Scientist: The target is lipoprotein signal peptidase from Petrotogaceae.

Target sequence: MDWLIPIILFLDQITKVLAREYLIGKNIEIIGDYITLTYVTNTGMAFGMLKGHSFYLGLVSTIIVTIIYIYRKIYMNNNKSLLFDIATVFIIGGAMGNLYDRIRFEYVVDMFSVKYFSVFNVADSFVTIGGILLAIYFIKKERNYTWKKTSW

Starting binder sequence: PLQIFRKIIYKKFYFKLKKRLEKKEKKLKKKKKKGGKKDSDDEDELEEAIKQAKEGLKVLEIIMFATPVLTA

A model of the two together, with the target as the first chain:
């Protein structure tokens, strides 16, 4: 499902454009002050590490995404699974949205603010969900292989 | 932060799979001590399950390491 990667990238980039156009200087409450829409730029990694090094983080992310894509292709030649397919596509598509911002603008746009957590964007959501799906895949594969209930 | 939330979730999956791997490695060691060459199909299945668990642990380690870099 490689065709989903450009769609995820496009969706992420559109939400960032809309945030830049409509959310600057605003804090739109969705669920009280717990979940809000805002406009925040981020020049570093999570936890504020490597602030001001966004371009280098974009280059490192490009290398990581390339490695993940190659692994996905090699792995799927021998292990066909929709769950693995979707999980890796989500990780790659989301990661490309953030690495594009880092290389082009030297910052990443975040628009979803959650009280007591952090701000994040559509790309972060896809990477996180994709990572969880991939973890579920390997736990299910280990379980199913051991009991031979399915070939999945 | 969101990264702490991700770490907690990925840690739970990681240790769950690691516990299962350790259990299977102990089971394989017991089967080899019994001289189970007569039952090599069970050993092959267990060895493949161990291989799959090890691959899953490597992937989870990579995800935990890469996520802070791939996300904002």
């Amino acid at each position: 499902m490689d065709w989903l990667i450009p769609i995820i990238l496009f969706l992420d980039q559109i939400t960032k454009v809309l945030a830049r156009e409509y959310l600057i200087g605003k804090n739109i409450e969705i669920i009280g002050d717990y979940i809000t829409l805002t406009y925040v730029t981020n020049t570093g990694m999570a936890f504020g590490m490597l602030k001001g090094h966004s371009f280098y983080l974009g280059l490192v992310s490009t290398i990581i995404v390339t490695i993940i894509y190659i692994y996905r292709k090699i792995y799927m030649n021998n292990n066909k699974s929709l769950l693995f397919d979707i999980a890796t596509v989500f990780i790659i598509g989301g990661a490309m949205g953030n690495l594009y911002d880092r290389i082009r603008f030297e910052y990443v746009v975040d628009m979803f603010s959650v009280k007591y957590f952090s701000v994040f964007n559509v790309a972060d959501s896809f990477v996180t969900i994709g990572g969880i799906l991939l973890a579920i895949y390997f736990i299910k594969k280990e379980r199913n292989y051991t009991w031979k209930k399915t070939s999945w | 932060p969101l990264q702490i939330f991700r770490k907690i979730i990925y840690k739970k999956f990681y240790f769950k799979l690691k516990k299962r791997l350790e259990k299977k490695e102990k089971k394989l060691k017991k089967k080899k001590k019994k001289g189970g060459k007569k039952d090599s199909d069970d050993e092959d299945e267990l060895e493949e399950a161990i291989k799959q668990a090890k691959e899953g642990l490597k992937v989870l380690e990579i995800i935990m390491f890469a996520t802070p870099v791939l996300t904002a």

Colleague: All the structures and binding effects here come from computation, not measurement.

Scientist: What happens on mutating the binder's leucine 2 to methionine?

Colleague: Predicted affinity is about the same. Leu2, at the start of the first helix, rests on the target's Phe120. Methionine keeps that contact and reaches Phe117, while the binder's Ala72 loses a backbone hydrogen bond to the target's Asn42. Either hydrophobic side chain seems to suit this aromatic patch, and the starting design remains the incumbent.

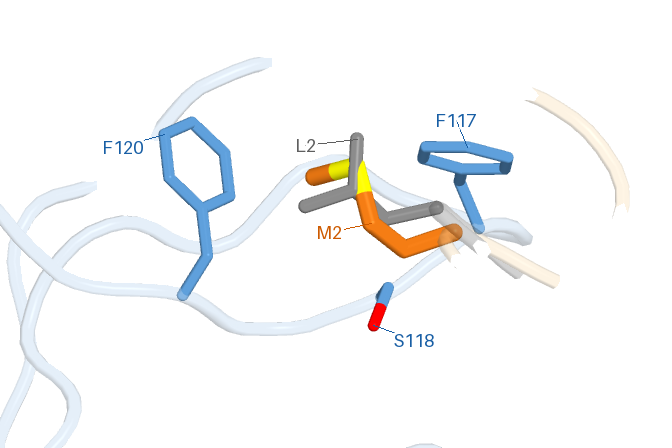
Leucine 2 to methionine beside the target's Phe117 and Phe120, with the old side chain gray, the new one orange and target residues blue. Each close-up shows one of several predicted models, with close polar atoms joined by dashes; the discussion ignores those that don't recur across predictions.

Scientist: And alanine 72 to leucine, at the binder's C-terminus?

Colleague: The modelled interface deteriorates. Ala72 sits against the target's Asn42 and Val108, with backbone hydrogen bonds to Asn42 and Asp124. Leucine gives these up and lies against Phe47 and Leu57 instead, and the binder's Thr71 loses its backbone bond to the target's Arg102. The larger side chain probably doesn't fit the original site, so alanine stays.

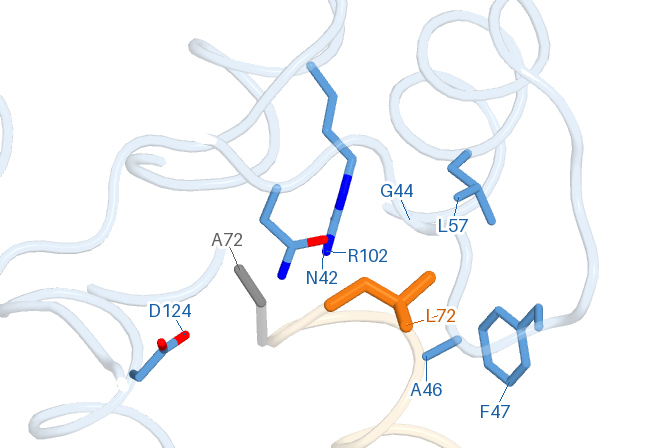
Alanine 72 to leucine, with the target's Asn42, Phe47, Leu57, Arg102 and Asp124.

Scientist: What about arginine 6 to tyrosine, phenylalanine 13 to leucine and lysine 24 to arginine together?

Colleague: This variant is level with the incumbent in silico and isn't kept. Along the first helix, Tyr6 loses arginine's hydrogen bond to the target's Thr128 but adds contact with Ile132. Leu13 still meets the target's Ala135 and Ile139, though not Ile136. Arg24 retains the salt bridge to the target's Glu142 without the hydrogen bond to Thr146. Gains and losses may cancel.

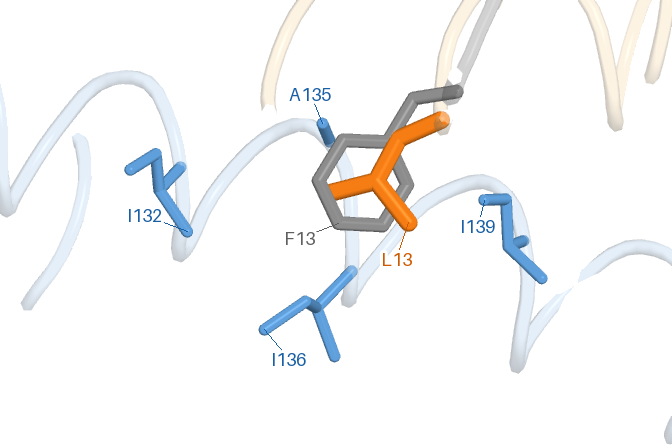
Phenylalanine 13 to leucine, with the target's Ile132, Ala135, Ile136 and Ile139.

Scientist: How does leucine 70 to arginine fare?

Colleague: It is expected to be a much weaker binder, and is dropped. Leu70, at the end of the second helix, nestles among the target's Ser61, Ile64 and Ala95, and its backbone bonds to Asn98. With arginine there is no reliable placement of the binder. A charge is probably too costly to bury in that largely nonpolar site.

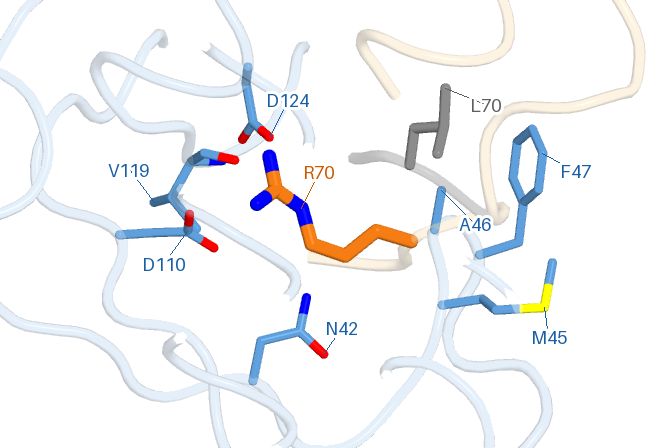
Leucine 70 to arginine, overlaid on the earlier design's pose, with the target's Asn42, Phe47, Asp110 and Asp124.

Scientist: Suppose we combine glutamine 3 to leucine, glutamate 45 to glutamine and leucine 70 to lysine.

Colleague: Predicted affinity is far lower, so the incumbent stands. Gln3 originally lies against the target's Ala46 and Phe47, and Glu45 only grazes Tyr145. The variant has no dependable bound arrangement from which to read new contacts. Given the arginine result, the charge at position 70 is the likeliest cause, though it isn't isolated here.

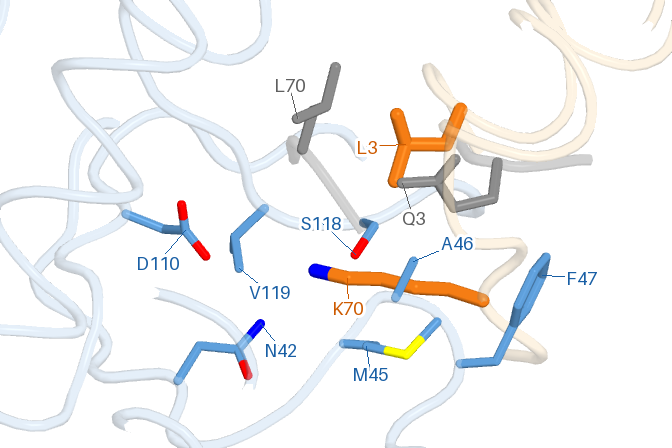
Leucine 70 to lysine and glutamine 3 to leucine, overlaid on the earlier design's pose, with the target's Met45, Ala46, Phe47 and Asp110.

Scientist: What do lysine 16 to tryptophan and glutamate 45 to tryptophan do?

Colleague: The modelled interface is essentially no better or worse. Trp16 keeps contact with the target's Ile139 and leans on Arg143, removing a close pairing of positive charges. Trp45 reaches the target's Lys148 and Lys149. Extra contact with these flexible side chains apparently adds little, and neither mutation is retained.

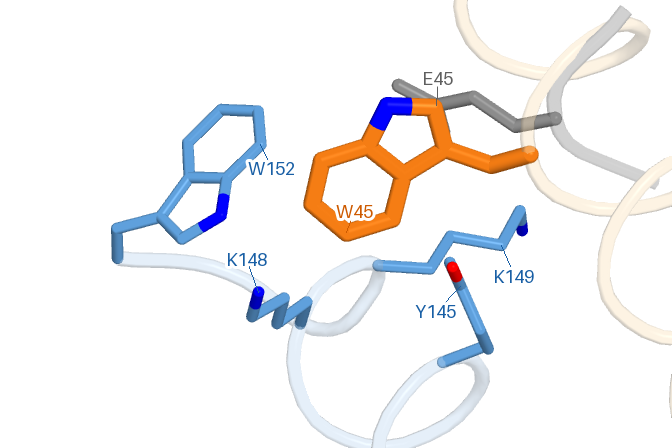
Glutamate 45 to tryptophan, with the target's Tyr145, Lys148, Lys149 and Trp152.

Scientist: And alanine 72 to serine?

Colleague: This variant outperforms the incumbent in silico and replaces it. Serine lets go of the target's Asn42 but keeps the Val108 contact and the backbone bond to Asp124, while its side chain hydrogen bonds to Asp110 and Asp124. A small hydroxyl group seems well matched to these carboxylates, which alanine's methyl cannot satisfy.

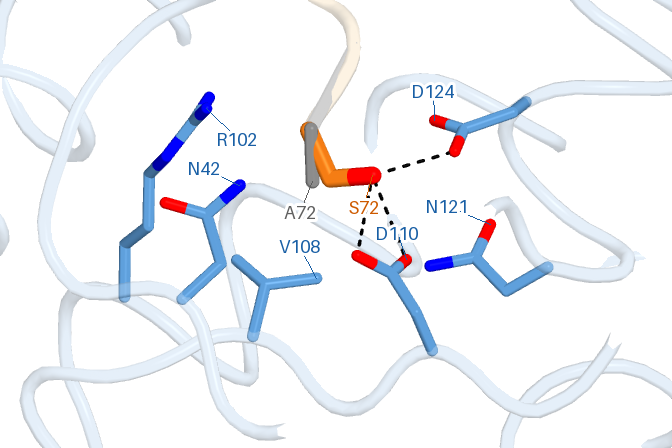
Alanine 72 to serine, with the target's Asn42, Val108, Asp110 and Asp124.

Scientist: From there, what about leucine 2 to isoleucine, leucine 70 to phenylalanine and serine 72 to methionine?

Colleague: The combination underperforms in silico, so it is set aside. Ile2 adds the target's Ser118 to its aromatic contacts. Phe70 touches more of its pocket, including the target's Val65, Ile68 and Ile91. Met72, however, abandons the aspartates and moves to the target's Gly44 and Met45. That echoes leucine at this position and may explain the decline, although the other mutations could contribute.

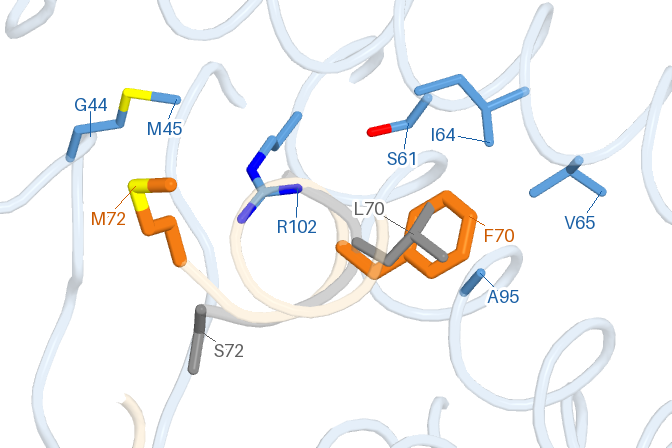
Leucine 70 to phenylalanine and serine 72 to methionine, with the target's Gly44, Met45, Ile64, Val65 and Ala95.

Scientist: What comes of proline 1 to serine?

Colleague: Predicted affinity is higher, and Ser1 joins the incumbent. Proline sits against the target's Phe117, whereas serine only brushes Phe117 and Ser118. The contacts don't explain the gain, though a more flexible N-terminus is one possibility.

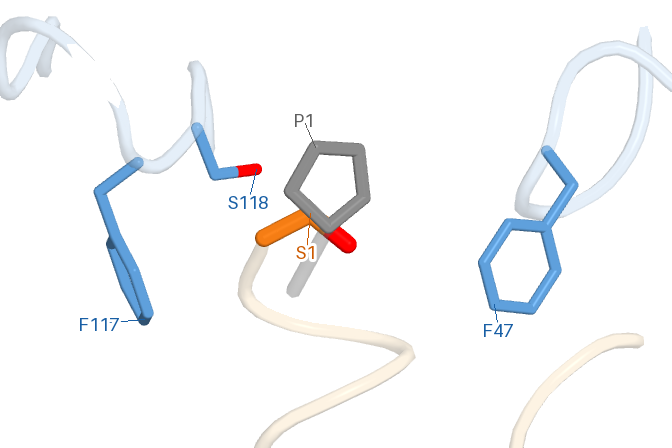
Proline 1 to serine, with the target's Phe47, Phe117 and Ser118.

Scientist: How about arginine 6 to glutamine with arginine 20 to leucine?

Colleague: The modelled interface improves, and both are carried forward. Gln6 preserves the hydrogen bond to the target's Thr128. Leu20 still touches the target's Glu142, giving up a salt bridge there and a hydrogen bond to the Ile139 backbone, but it also removes a positive charge near Arg143. The binder's Ser1 gains a backbone bond with the target's Phe117. Less repulsion may help, but neither mutation can be credited alone.

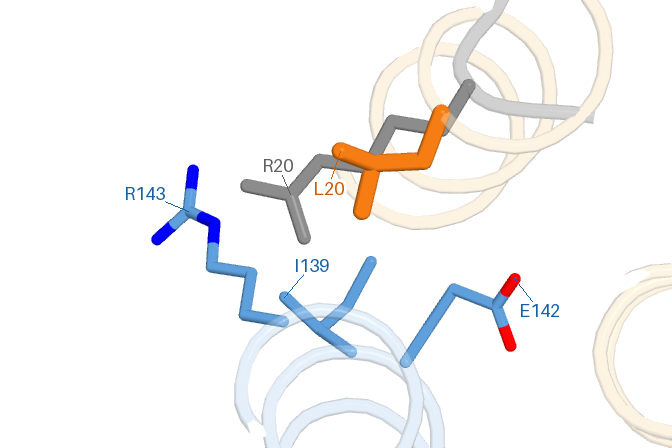
Arginine 20 to leucine, with the target's Ile139, Glu142 and Arg143.

Scientist: And glutamate 45 to aspartate with valine 59 to leucine?

Colleague: That variant is expected to be a weaker binder and isn't adopted. Either acid at position 45 hardly meets the target's Tyr145. In the second helix, Val59 fits against the target's Tyr71, Leu134 and Phe138. Leucine loses Phe138, and the binder's nearby Ile63 loses the target's Leu134. The longer side chain may disturb the fit between helices, though its effect isn't separated from the aspartate's.

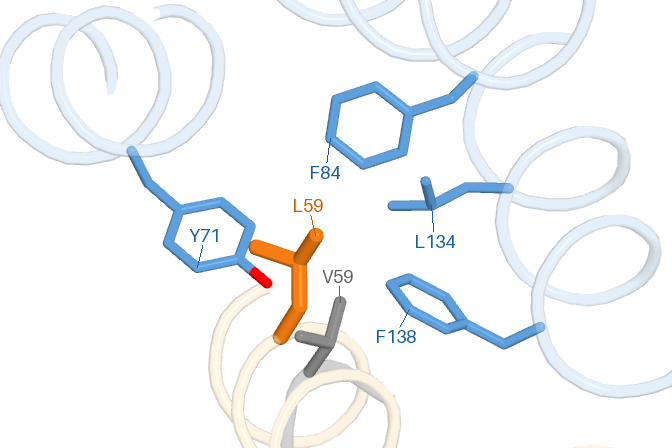
Valine 59 to leucine, with the target's Tyr71, Leu134 and Phe138.

Scientist: What does lysine 24 to arginine do by itself?

Colleague: Predicted affinity barely moves, and lysine stays. Both residues form a salt bridge with the target's Glu142 and bond to its backbone. Arginine loses the close packing there and the hydrogen bond to Thr146, which suggests those matter less than the charge pair.

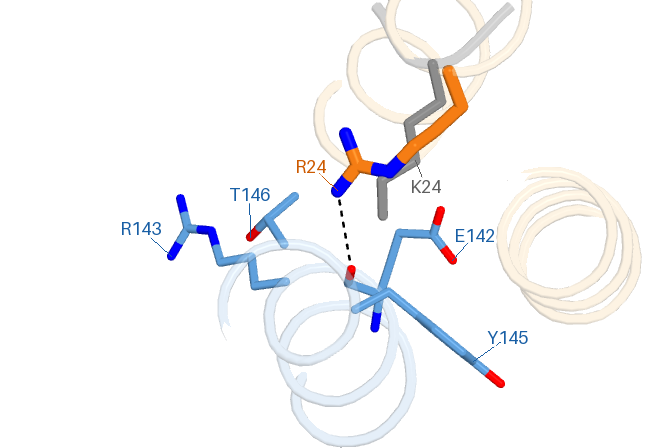
Lysine 24 to arginine, with the target's Glu142 and Thr146.

Scientist: And phenylalanine 13 to tyrosine?

Colleague: It ties with the incumbent in silico, so phenylalanine remains. Both rings lie on the target's Ala135 and Ile136, with tyrosine trading Ile132 for Ile139. The hydroxyl finds no hydrogen bond on this nonpolar stretch, so it seems merely tolerated.

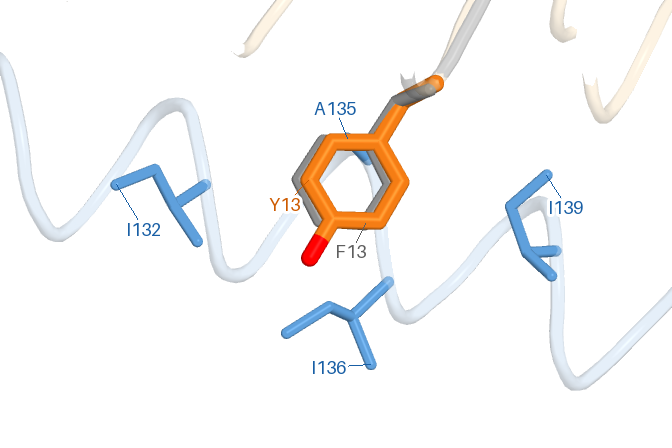
Phenylalanine 13 to tyrosine, with the target's Ile132, Ala135, Ile136 and Ile139.

Scientist: What happens with glutamate 48 to methionine, glycine 56 to tyrosine and valine 69 to isoleucine?

Colleague: The variant is expected to be a stronger binder and becomes the incumbent. Position 48 has no lasting target contact either way. Gly56 scarcely reaches the target's Phe138, whereas tyrosine lies against Tyr75, Phe138, Lys141 and Glu142 and hydrogen bonds to Tyr75. Ile69 keeps the target's Val60 and Ile64 and the backbone bonds to Ser61 and Arg102, but no longer packs against Met45 or Ser61. Tyrosine filling empty space is the most plausible source of the gain, though it is never tested alone.

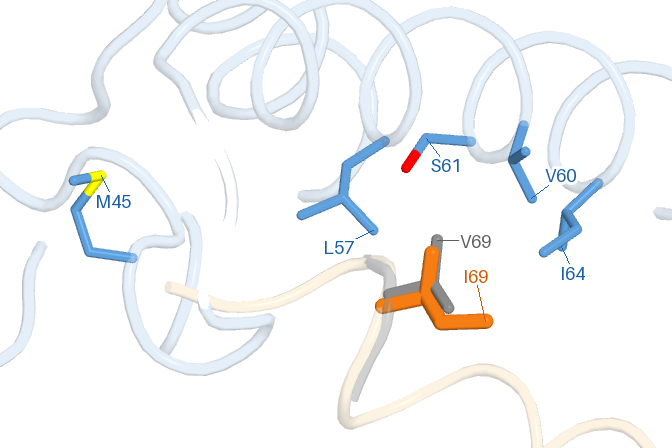
Valine 69 to isoleucine, with the target's Met45, Val60, Ser61 and Ile64.

Scientist: How does leucine 60 to arginine turn out?

Colleague: The modelled interface deteriorates sharply, and leucine is kept. Leu60, in the second helix, rests on the target's Ala135 and Phe138. With arginine, the binder cannot be placed with any certainty, probably because a long, charged side chain is forced against a hydrophobic surface.

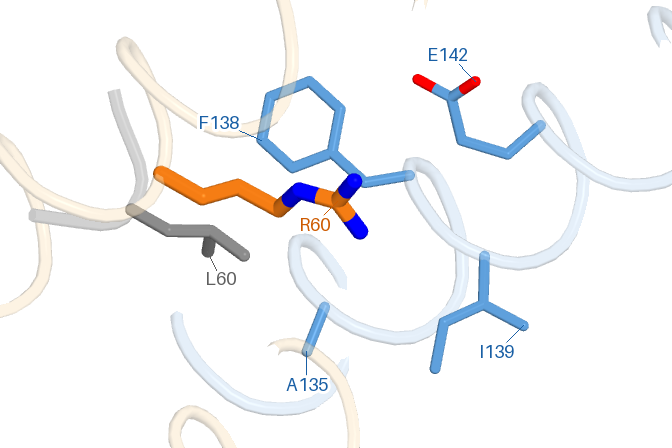
Leucine 60 to arginine, with the target's Ala135, Phe138, Ile139 and Glu142.

Scientist: What about leucine 17 to phenylalanine?

Colleague: Predicted affinity is lower, so it isn't taken up. Both side chains touch the target's Phe138, Ile139 and Glu142. Some packing is gained nearby, but the binder's Lys24 and Gln52 lose hydrogen bonds to Glu142. The bulkier ring may nudge those polar partners out of line.

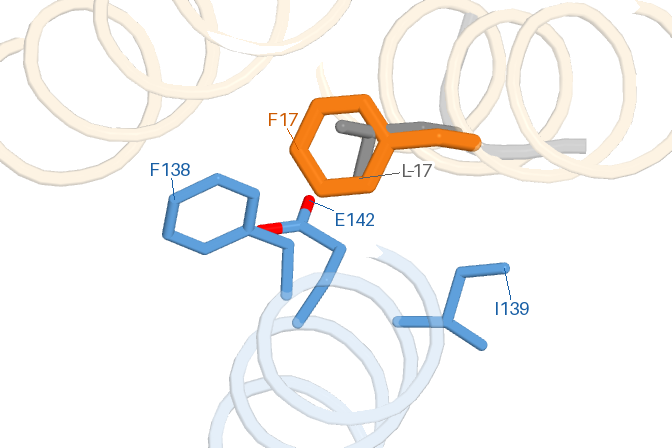
Leucine 17 to phenylalanine, with the target's Phe138, Ile139 and Glu142.

Scientist: And glutamate 45 to asparagine?

Colleague: Expected binding is much the same, and the incumbent holds. Glu45 has a backbone hydrogen bond to the target's Tyr145, while asparagine makes only glancing contact. This position appears to contribute little.

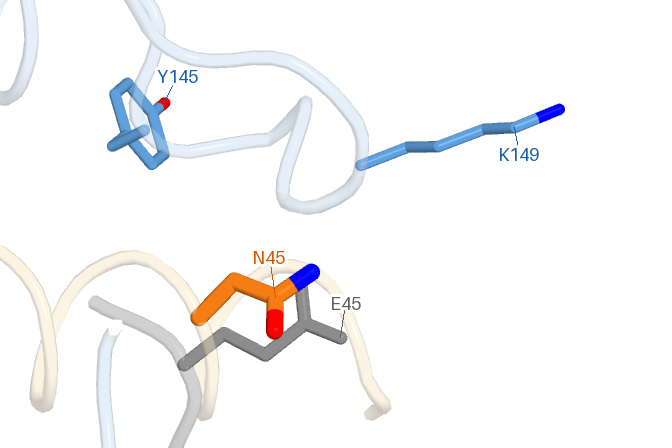
Glutamate 45 to asparagine, with the target's Tyr145 and Lys149.

Scientist: Which design comes out best overall?

Colleague: The one carrying Ser1, Gln6, Leu20, Met48, Tyr56, Ile69 and Ser72. It far outperforms the starting design in silico, and its interface is predicted with confidence.

Final binder sequence: SLQIFQKIIYKKFYFKLKKLLEKKEKKLKKKKKKGGKKDSDDEDELEMAIKQAKEYLKVLEIIMFATPILTS

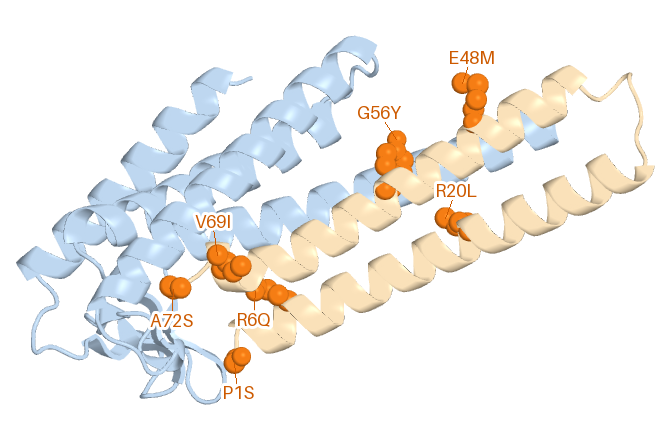
The whole final complex, with the target pale blue, the binder pale orange and side chains that differ from the start shown as orange spheres.

Scientist: So what does this target want from a binder?

Colleague: The predictions favor a firmly seated C-terminus: leucine at binder position 70 against the target's Ile64 and Ala95, and a small hydroxyl at 72 for Asp110 and Asp124. They also favor hydrophobic residues along the target helix from Ile132 to Ile139, supplied by the binder's Phe13, Leu17, Val59 and Leu60. Around these, the binder's Gln6 bonds to the target's Thr128, and a positive residue at 24 pairs with Glu142. Serine is preferred to proline at 1, while Leu20 and Tyr56 are supported only as parts of combinations.

The predictions argue most strongly against arginine at 60 and positive charge at 70. They also disfavor bulk at 72, phenylalanine at 17 and possibly leucine at 59. Positions 2, 13 and 45 look more forgiving, and extra contacts alone don't reliably raise predicted affinity.